# A nanobody against a SpoIIAA-like protein

The surface this nanobody covers is largely helical, with methionine and leucine side chains lying beside charged residues and a neighbouring strand. It belongs to a SpoIIAA-like protein from Mariprofundus micogutta. All structures and binding outcomes here come from computation, not from experiment.

Target: MSSHYDDDLNIIFASSIGEVSLDDLMSYYSMISSYDLKEGYRVFVDYSDISLKLAERDIPKMAEARNELVLSPDRTKIAVYCNKDLVFGLARMYQMLLDQEHYDLRVFRDKDEARKWLGI

Starting nanobody: QVQLQESGGGLVQPGGSLRLSCSASGSTISGYFMGWYRQALGKQRELVANIASLGGTFYIDSVKGRFTISRDNAKNMVYLQMNSLKPEDTAVYFCNAVNVFREETDEDYAYWGQGTQVTVSS

The two are predicted to dock like this:
């Protein structure tokens, strides 16, 4: 998992090339907590080139960790772009386990729709 | 294609226990993401617990250690064991089934039961 914070857009751009494990995702959560995020930051996650090494049982652990990582008083918009059915299904499981008071996560099969939803 | 029917609700004293059951028909639940939600009077429906197709579970903080979600795919059943009940657990409880491979706009994305009332009175 790699990421950067675009200060001008107030967006975290995250992506993966190749294999991603649960440990990689936990390291990603640690990395984003170190960013100097503005209020109302948004997230774009690109999983189009991912080789996901996650089991269904890992998804609740990811969601729990993210639910404890509230970095803004605003409800955080997260757009997840993926084009593979397995990744889509796992992302939807994750979506359903997120705290809806703090996160508005949406899964997209179309990159342009994801960008439009984020206002970019 | 999936019909869900909740049962096991009722009136209970604080500190008591109830076991909710969700019976599914029309299709097997073995591939579905199952959950229990609740809606108290005048409030929005909130998640209580989820159980994934292979048994991974999630609980909201207010019920952790008191509630247990389980599933029996052979019987097409999902359960919520509720222990140490409190007045704030009073709500209509709904069973839910989601096909995570369907888009949210698809008719067959999610199925809901009619709900069962749980009342915890002092």
């Amino acid at each position: 998992m790699s990421s950067h914070y675009d200060d001008d857009l107030n967006i975290i751009f995250a992506s993966s090339i190749g294999e991603v494990s649960l440990d990689d995702l936990m390291s990603y959560y640690s990395m984003i907590s170190s960013y100097d995020l503005k209020e109302g930051y948004r997230v774009f996650v690109d999983y189009s080139d991912i080789s996901l090494k996650l089991a269904e049982r890992d998804i609740p652990k990811m969601a729990e960790a993210r639910n404890e990582l509230v970095l803004s008083p605003d409800r955080t918009k997260i757009a997840v772009y993926c084009n593979k059915d397995l990744v889509f299904g796992l992302a939807r499981m994750y979506q359903m386990l997120l705290d809806q008071e703090h996160y508005d996560l949406r899964v997209f099969r179309d990159k342009d729709e994801a960008r439009k939803w984020l206002g970019i | 294609q999936v019909q869900l029917q909740e049962s096991g609700g009722g009136l209970v004293q604080p500190g008591g226990s109830l076991r909710l059951s969700c019976s599914a028909s029309g299709s097997t639940i073995s591939g579905y993401f199952m959950g229990w939600y609740r809606q108290a009077l005048g409030k929005q429906r909130e998640l209580v617990a989820n159980i994934a197709s292979l048994g991974g579970t999630f609980y909201i903080d207010s019920v952790k250690g008191r509630f247990t979600i389980s599933r029996d795919n052979a019987k097409n059943m999902v359960y919520l064991q509720m222990n140490s009940l409190k007045p704030e657990d009073t709500a209509v409880y709904f069973c839910n089934a989601v096909n995570v491979f369907r888009e949210e706009t698809d008719e067959d994305y999610a199925y809901w039961g009619q709900g069962t009332q749980v009342t915890v009175s002092s």

Numbering runs sequentially along each chain rather than following an antibody scheme. Mutations are always in the binder, and the starting design is the first running best.

## Trial 1: S53P, F58L, F101K

In the binder's CDR2, Ser53 hydrogen-bonds to target Glu56 and Phe58 rests on target Leu97; in CDR3, Phe101 lies against target Asp85 and Gly89. The predicted verdict is a loss. No reliable binding arrangement emerges, and removing a hydroxyl and two aromatic rings together leaves the cause unclear.

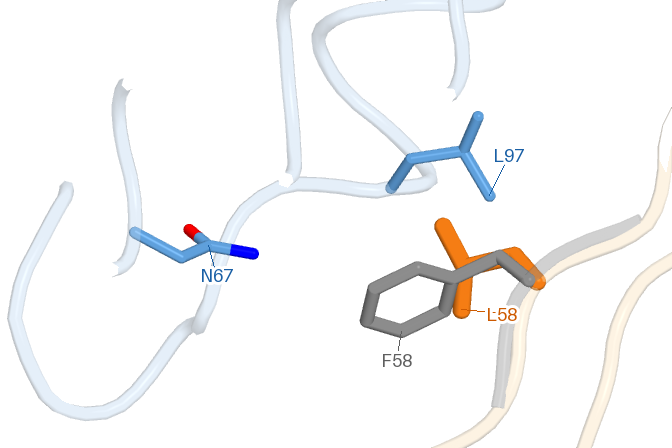
F58L near target Asn67 and Leu97, overlaid on the earlier pose, with the old side chain gray, the new one orange and target residues blue. Only one of the repeated predictions is pictured each time, with dashes for its possible hydrogen bonds; the description keeps to bonds found in a majority of the models.

## Trial 2: E103Y

Glu103 in the binder's CDR3 forms a salt bridge with target Arg109. With tyrosine, the modelled complex forms less readily. Its geometry is uncertain, but a bulky, neutral ring may suit this arginine-flanked spot less well than glutamate.

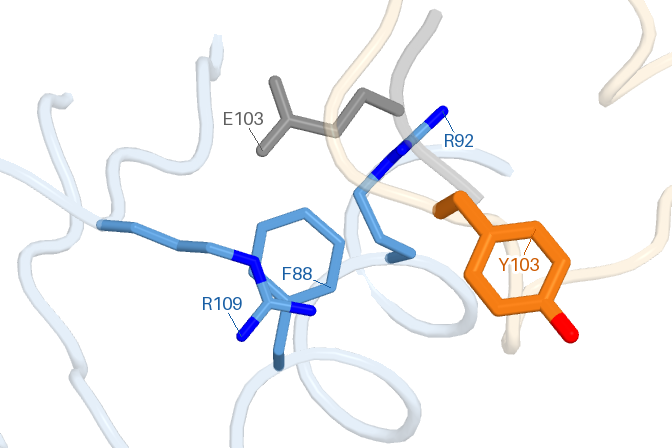
E103Y overlaid on the earlier pose, near target Phe88, Arg92 and Arg109.

## Trial 3: V100L, E103D

Binder Val100, in CDR3, nestles against target Gly89, Arg92 and Met93, while Glu103 pairs with target Arg109. The variant is predicted to be looser than the running best. Its contacts cannot be trusted. Both mutations preserve chemical character, so branching or reach may matter.

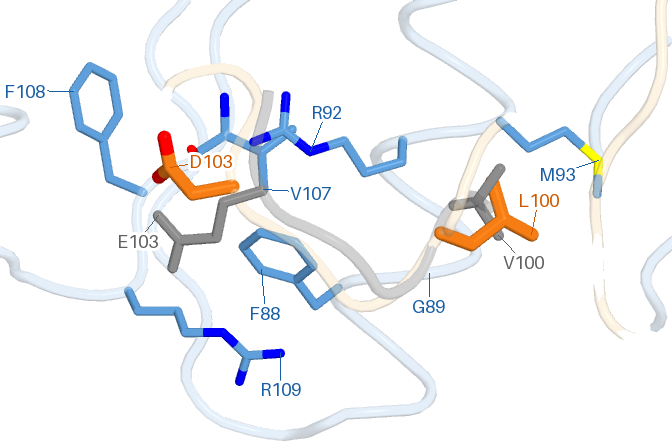
V100L and E103D near target Gly89, Arg92, Met93 and Arg109.

## Trial 4: N50V, T57V

In CDR2, binder Asn50 hydrogen-bonds to the backbone of target Met96; Thr57 has no lasting contact. The computed result is a loss, with no dependable pose. Valine's side chain cannot hydrogen-bond, though either mutation could be responsible.

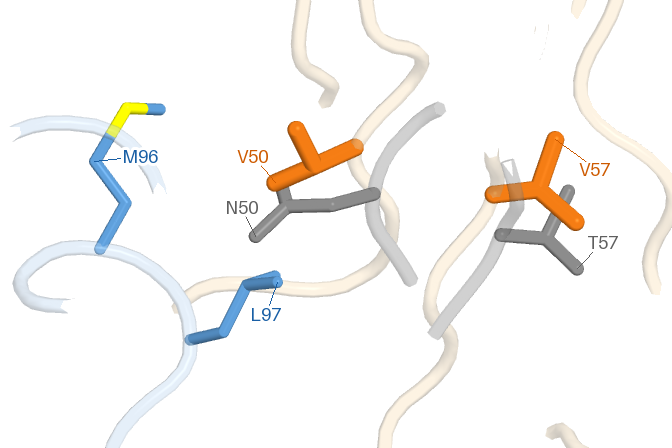
N50V and T57V with target Met96 and Leu97.

## Trial 5: F101Q, E104H, Y109D

Binder Phe101 touches target Asp85 and Gly89. Also in CDR3, Glu104 forms a salt bridge with target Arg92, and Tyr109 both leans on and hydrogen-bonds to that arginine. The complex is expected to form less readily. Its arrangement is unresolved; disturbing two partners of Arg92 at once may contribute.

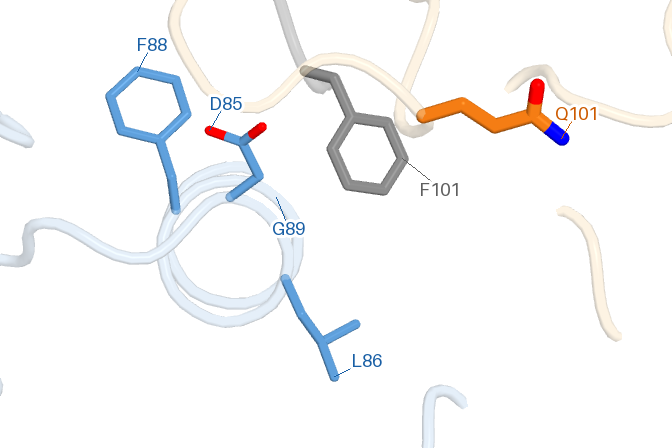
F101Q overlaid on the earlier pose, near target Asp85, Phe88 and Gly89.

## Trial 6: S53E, L54G, V98I

Binder Ser53 and the backbone of Leu54 hydrogen-bond to target Glu56, which Leu54 also presses against. Val98, in CDR3, touches target Met96. Binding is probably looser, by prediction, and no clear pose appears. Glycine's missing side chain is one possible cause among three.

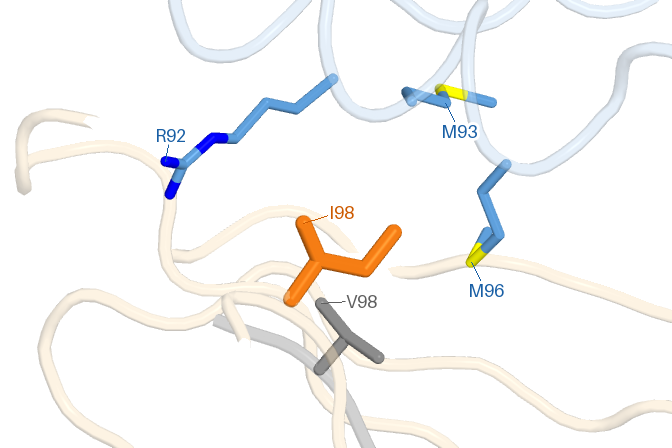
V98I near target Arg92, Met93 and Met96.

## Trial 7: V100L, F101Y

Binder Val100 and Phe101 together cover target Gly89 and nearby residues. The predicted verdict is a loss, without a credible pose. Glycine lets a partner approach its helix closely, so a different branch or an extra hydroxyl might fit poorly.

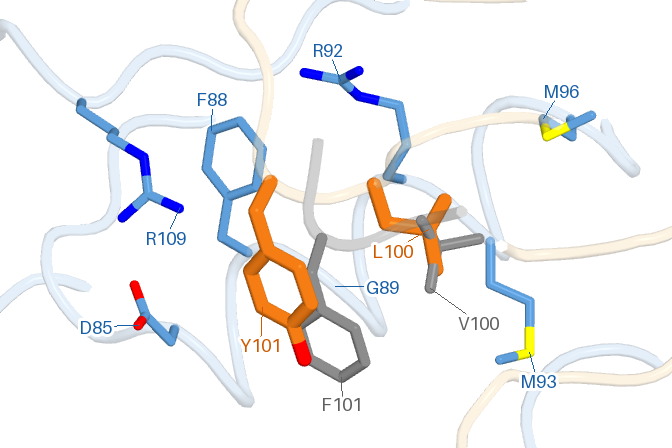
V100L and F101Y near target Asp85, Gly89, Arg92 and Met93.

## Trial 8: N96T, R102Y

At the base of CDR3, binder Asn96 makes no regular target contact; Arg102 hydrogen-bonds to target Arg92 through its backbone. The modelled complex forms less readily and cannot be placed reliably. Tyrosine retains the same backbone groups, so the contacts do not explain this.

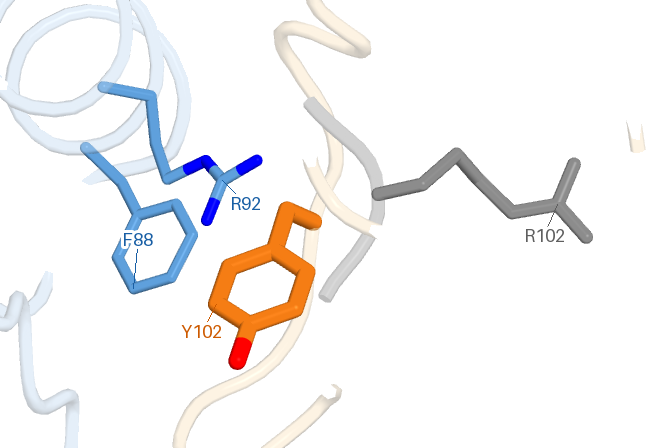
R102Y near target Phe88 and Arg92.

## Trial 9: E104P

Binder Glu104 pairs its charge with target Arg92. The proline variant is predicted to bind more loosely than the running best. No firm pose is available, but proline removes the carboxylate and constrains the loop, and either could hurt.

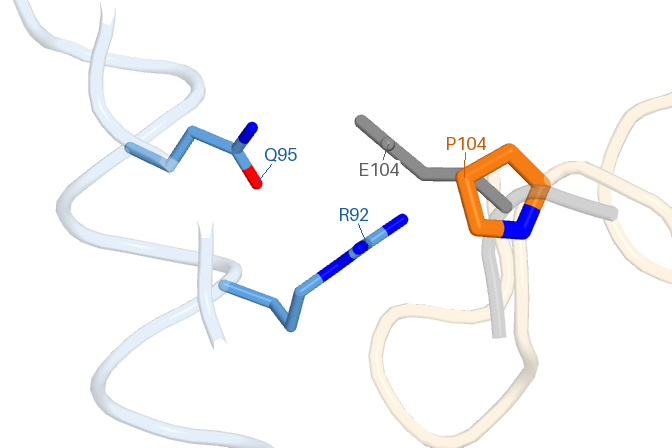
E104P near target Arg92 and Gln95.

## Trial 10: V98I, E104I

Binder Val98 touches target Met96, and Glu104 bridges to target Arg92. The computed verdict is a loss, with uncertain contacts. Histidine, proline and isoleucine at 104 have all appeared in poorer designs, suggesting a preference for glutamate, although V98I may contribute here.

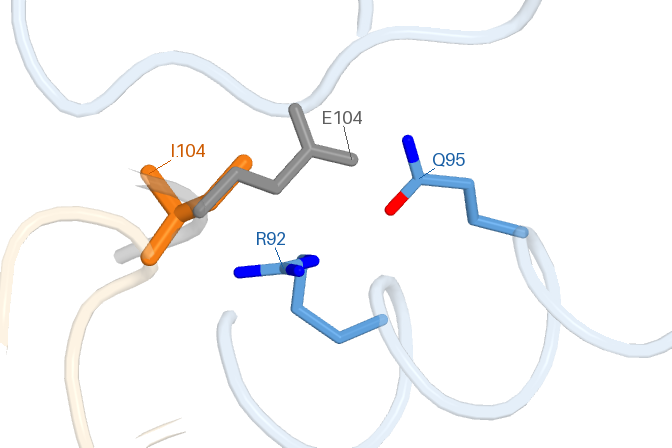
E104I overlaid on the earlier pose, near target Arg92 and Gln95.

## Trial 11: F58L, F101L

Binder Phe58 rests on target Leu97, and Phe101 on target Asp85 and Gly89. With two leucines, the complex is expected to form less readily, and no convincing pose results. Hydrophobicity alone seems insufficient at one or both sites.

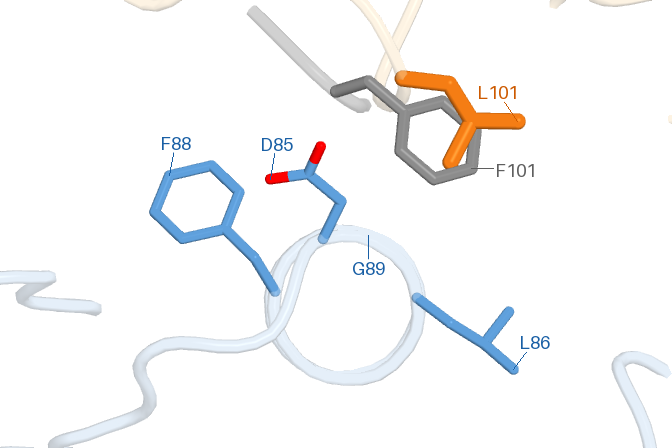
F101L overlaid on the earlier pose, near target Asp85, Phe88 and Gly89.

## Trial 12: Y109N

Binder Tyr109 lies against target Arg92 and hydrogen-bonds to it. The variant is predicted to be tighter and becomes the running best. Asn109 keeps a hydrogen bond to Arg92 without the packing. Binder Glu103 trades its salt bridge with target Arg109 for contact with target Phe88, and binder Asn50 loses its bond to target Met96. A smaller polar residue may let CDR3 settle differently.

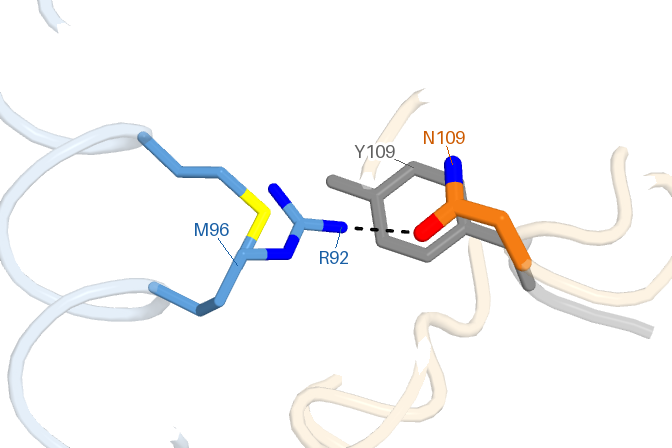
Y109N near target Arg92 and Met96.

## Trial 13: S53D, F58K, R102K

Binder Ser53 bonds to target Glu56, Phe58 now touches target Pro60 and Leu97, and the Arg102 backbone bonds to target Arg92. The predicted verdict is neutral, so the running best stays. Asp53 bonds to Glu56 through the backbone but brings like charges together. Lys58 keeps the Leu97 contact, Lys102 keeps the backbone bond, and binder Asn50 regains its bond to target Met96. Gains and costs may cancel.

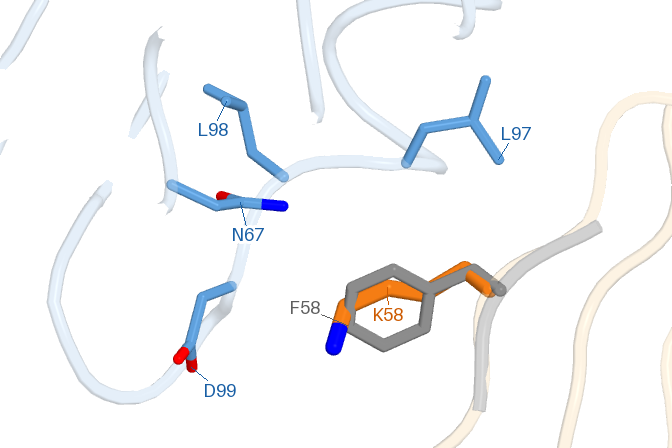
F58K near target Leu97 and Asp99, with the old binder overlaid on the new pose.

## Trial 14: S53D, R102K

Binder Ser53 and Arg102 again start out bonded to target Glu56 and Arg92, respectively; this time Phe58 stays. The modelled complex forms more readily, and both mutations carry forward. Asp53 only grazes Glu56, and Lys102 preserves the backbone bond. These contacts do not explain the gain, but comparison with trial 13 suggests that F58K is a cost in this setting.

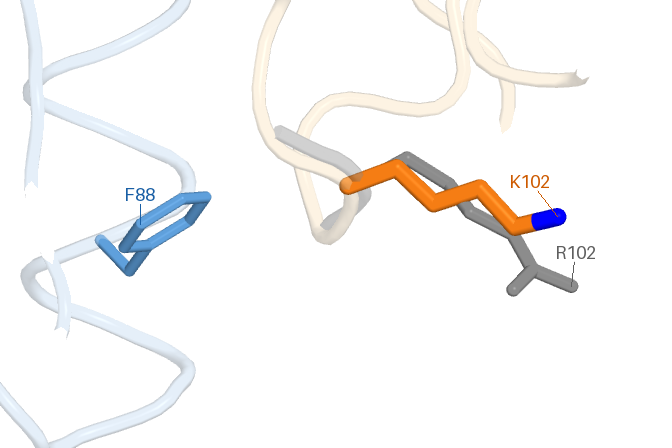
R102K near target Phe88.

## Trial 15: V100I

Binder Val100 sits against target Gly89, Arg92 and Met93. Predicted binding is probably indistinguishable from the running best, which is retained. Ile100 touches the same residues. Like valine, and unlike leucine, it branches next to the backbone, which may suit this site.

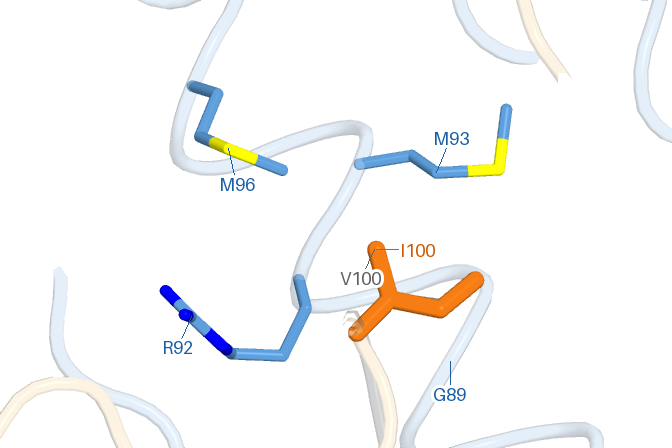
V100I near target Gly89, Arg92 and Met93.

## Trial 16: F33V

Phe33, in the binder's CDR1, covers target Met93 and Met96. The computed verdict is a large loss, with no trustworthy pose. With its neighbours unchanged, valine may leave a gap over the methionines.

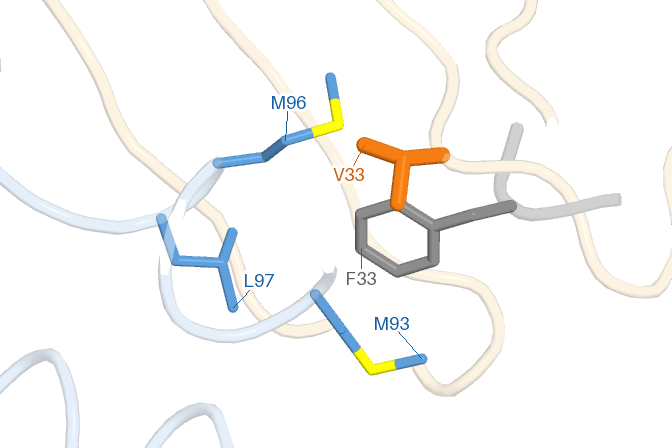
F33V near target Met93, Met96 and Leu97.

## Trial 17: F33V, F58K, V100I

Binder Phe33 covers target Met93 and Met96; Phe58 touches target Pro60, Glu64 and Leu97; Val100 meets target Gly89, Arg92 and Met93. The complex is predicted to form more readily, and all three mutations enter the running best.

Val33 touches only Met96, Lys58 lies along target Leu97 and Asp99, and Ile100 keeps valine's contacts. Binder Asn50 bonds to Met96 again, although binder Asp53 nears the like charge of target Glu56, and binder Lys64 loses a salt bridge to target Glu64. None of these mutations helped earlier, so they seem to depend on one another. Perhaps the larger Ile100 offsets the smaller Val33 around Met93.

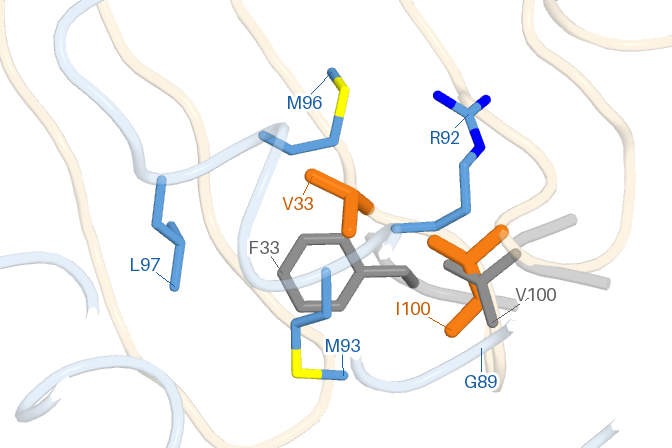
V100I and F33V near target Gly89, Arg92, Met93 and Met96.

## Trial 18: I100D, E103H

Binder Ile100 contacts target Gly89, Arg92 and Met93; Glu103 lies on target Phe88 and bonds to the backbone of target Arg109. The variant is predicted to be far looser, so the running best stands. No pose is reliable. Burying aspartate could be costly, as could losing glutamate.

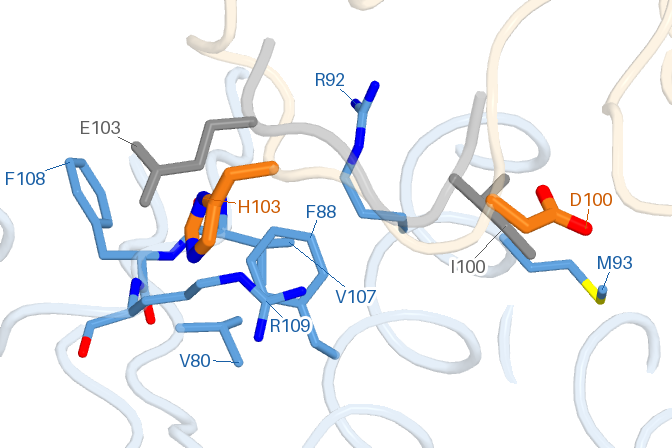
I100D and E103H overlaid on the earlier pose, near target Phe88, Arg92, Met93 and Arg109.

## What this target wants from a binder

The best design comes from trial 17 and carries F33V, S53D, F58K, V100I, R102K and Y109N. Its predicted binding is far better than the starting design's, with moderate confidence in the interface.

Final nanobody: QVQLQESGGGLVQPGGSLRLSCSASGSTISGYVMGWYRQALGKQRELVANIADLGGTKYIDSVKGRFTISRDNAKNMVYLQMNSLKPEDTAVYFCNAVNIFKEETDEDNAYWGQGTQVTVSS

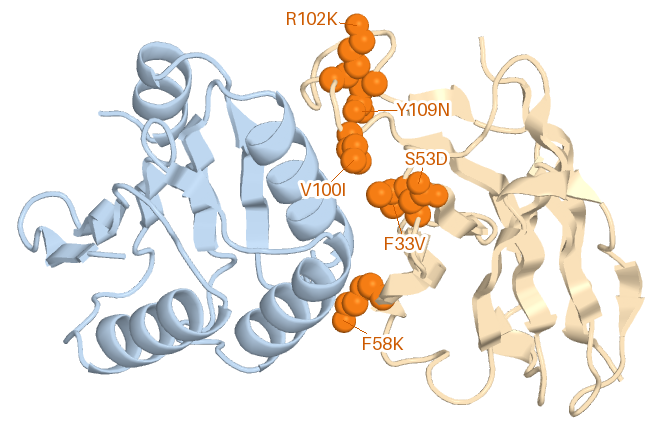
The final complex, target pale blue and binder pale orange, with side chains that differ from the start as orange spheres.

The predictions favor nonpolar cover over target Gly89, Met93 and Met96, supplied by binder positions 33, 98, 100 and 101. Valine or isoleucine suits 100. Phenylalanine is the safest choice at 101, though its replacements were never tried alone.

They also favor polar partners around that patch. Target Arg92 bonds to binder Asn109, preferred over tyrosine, and to the backbone at 102. Binder Glu103 meets target Phe88 and the Arg109 backbone, while binder Glu104 ends up bonded to target Gln95. In CDR2, Asn50 bonds to the target's Met96 backbone and Leu54 rests on target Glu56.

The predictions argue against replacing either CDR3 glutamate and, less directly, against leucine or aspartate at 100. Avoid shrinking Phe33 on its own: valine there is favored only alongside Lys58 and Ile100.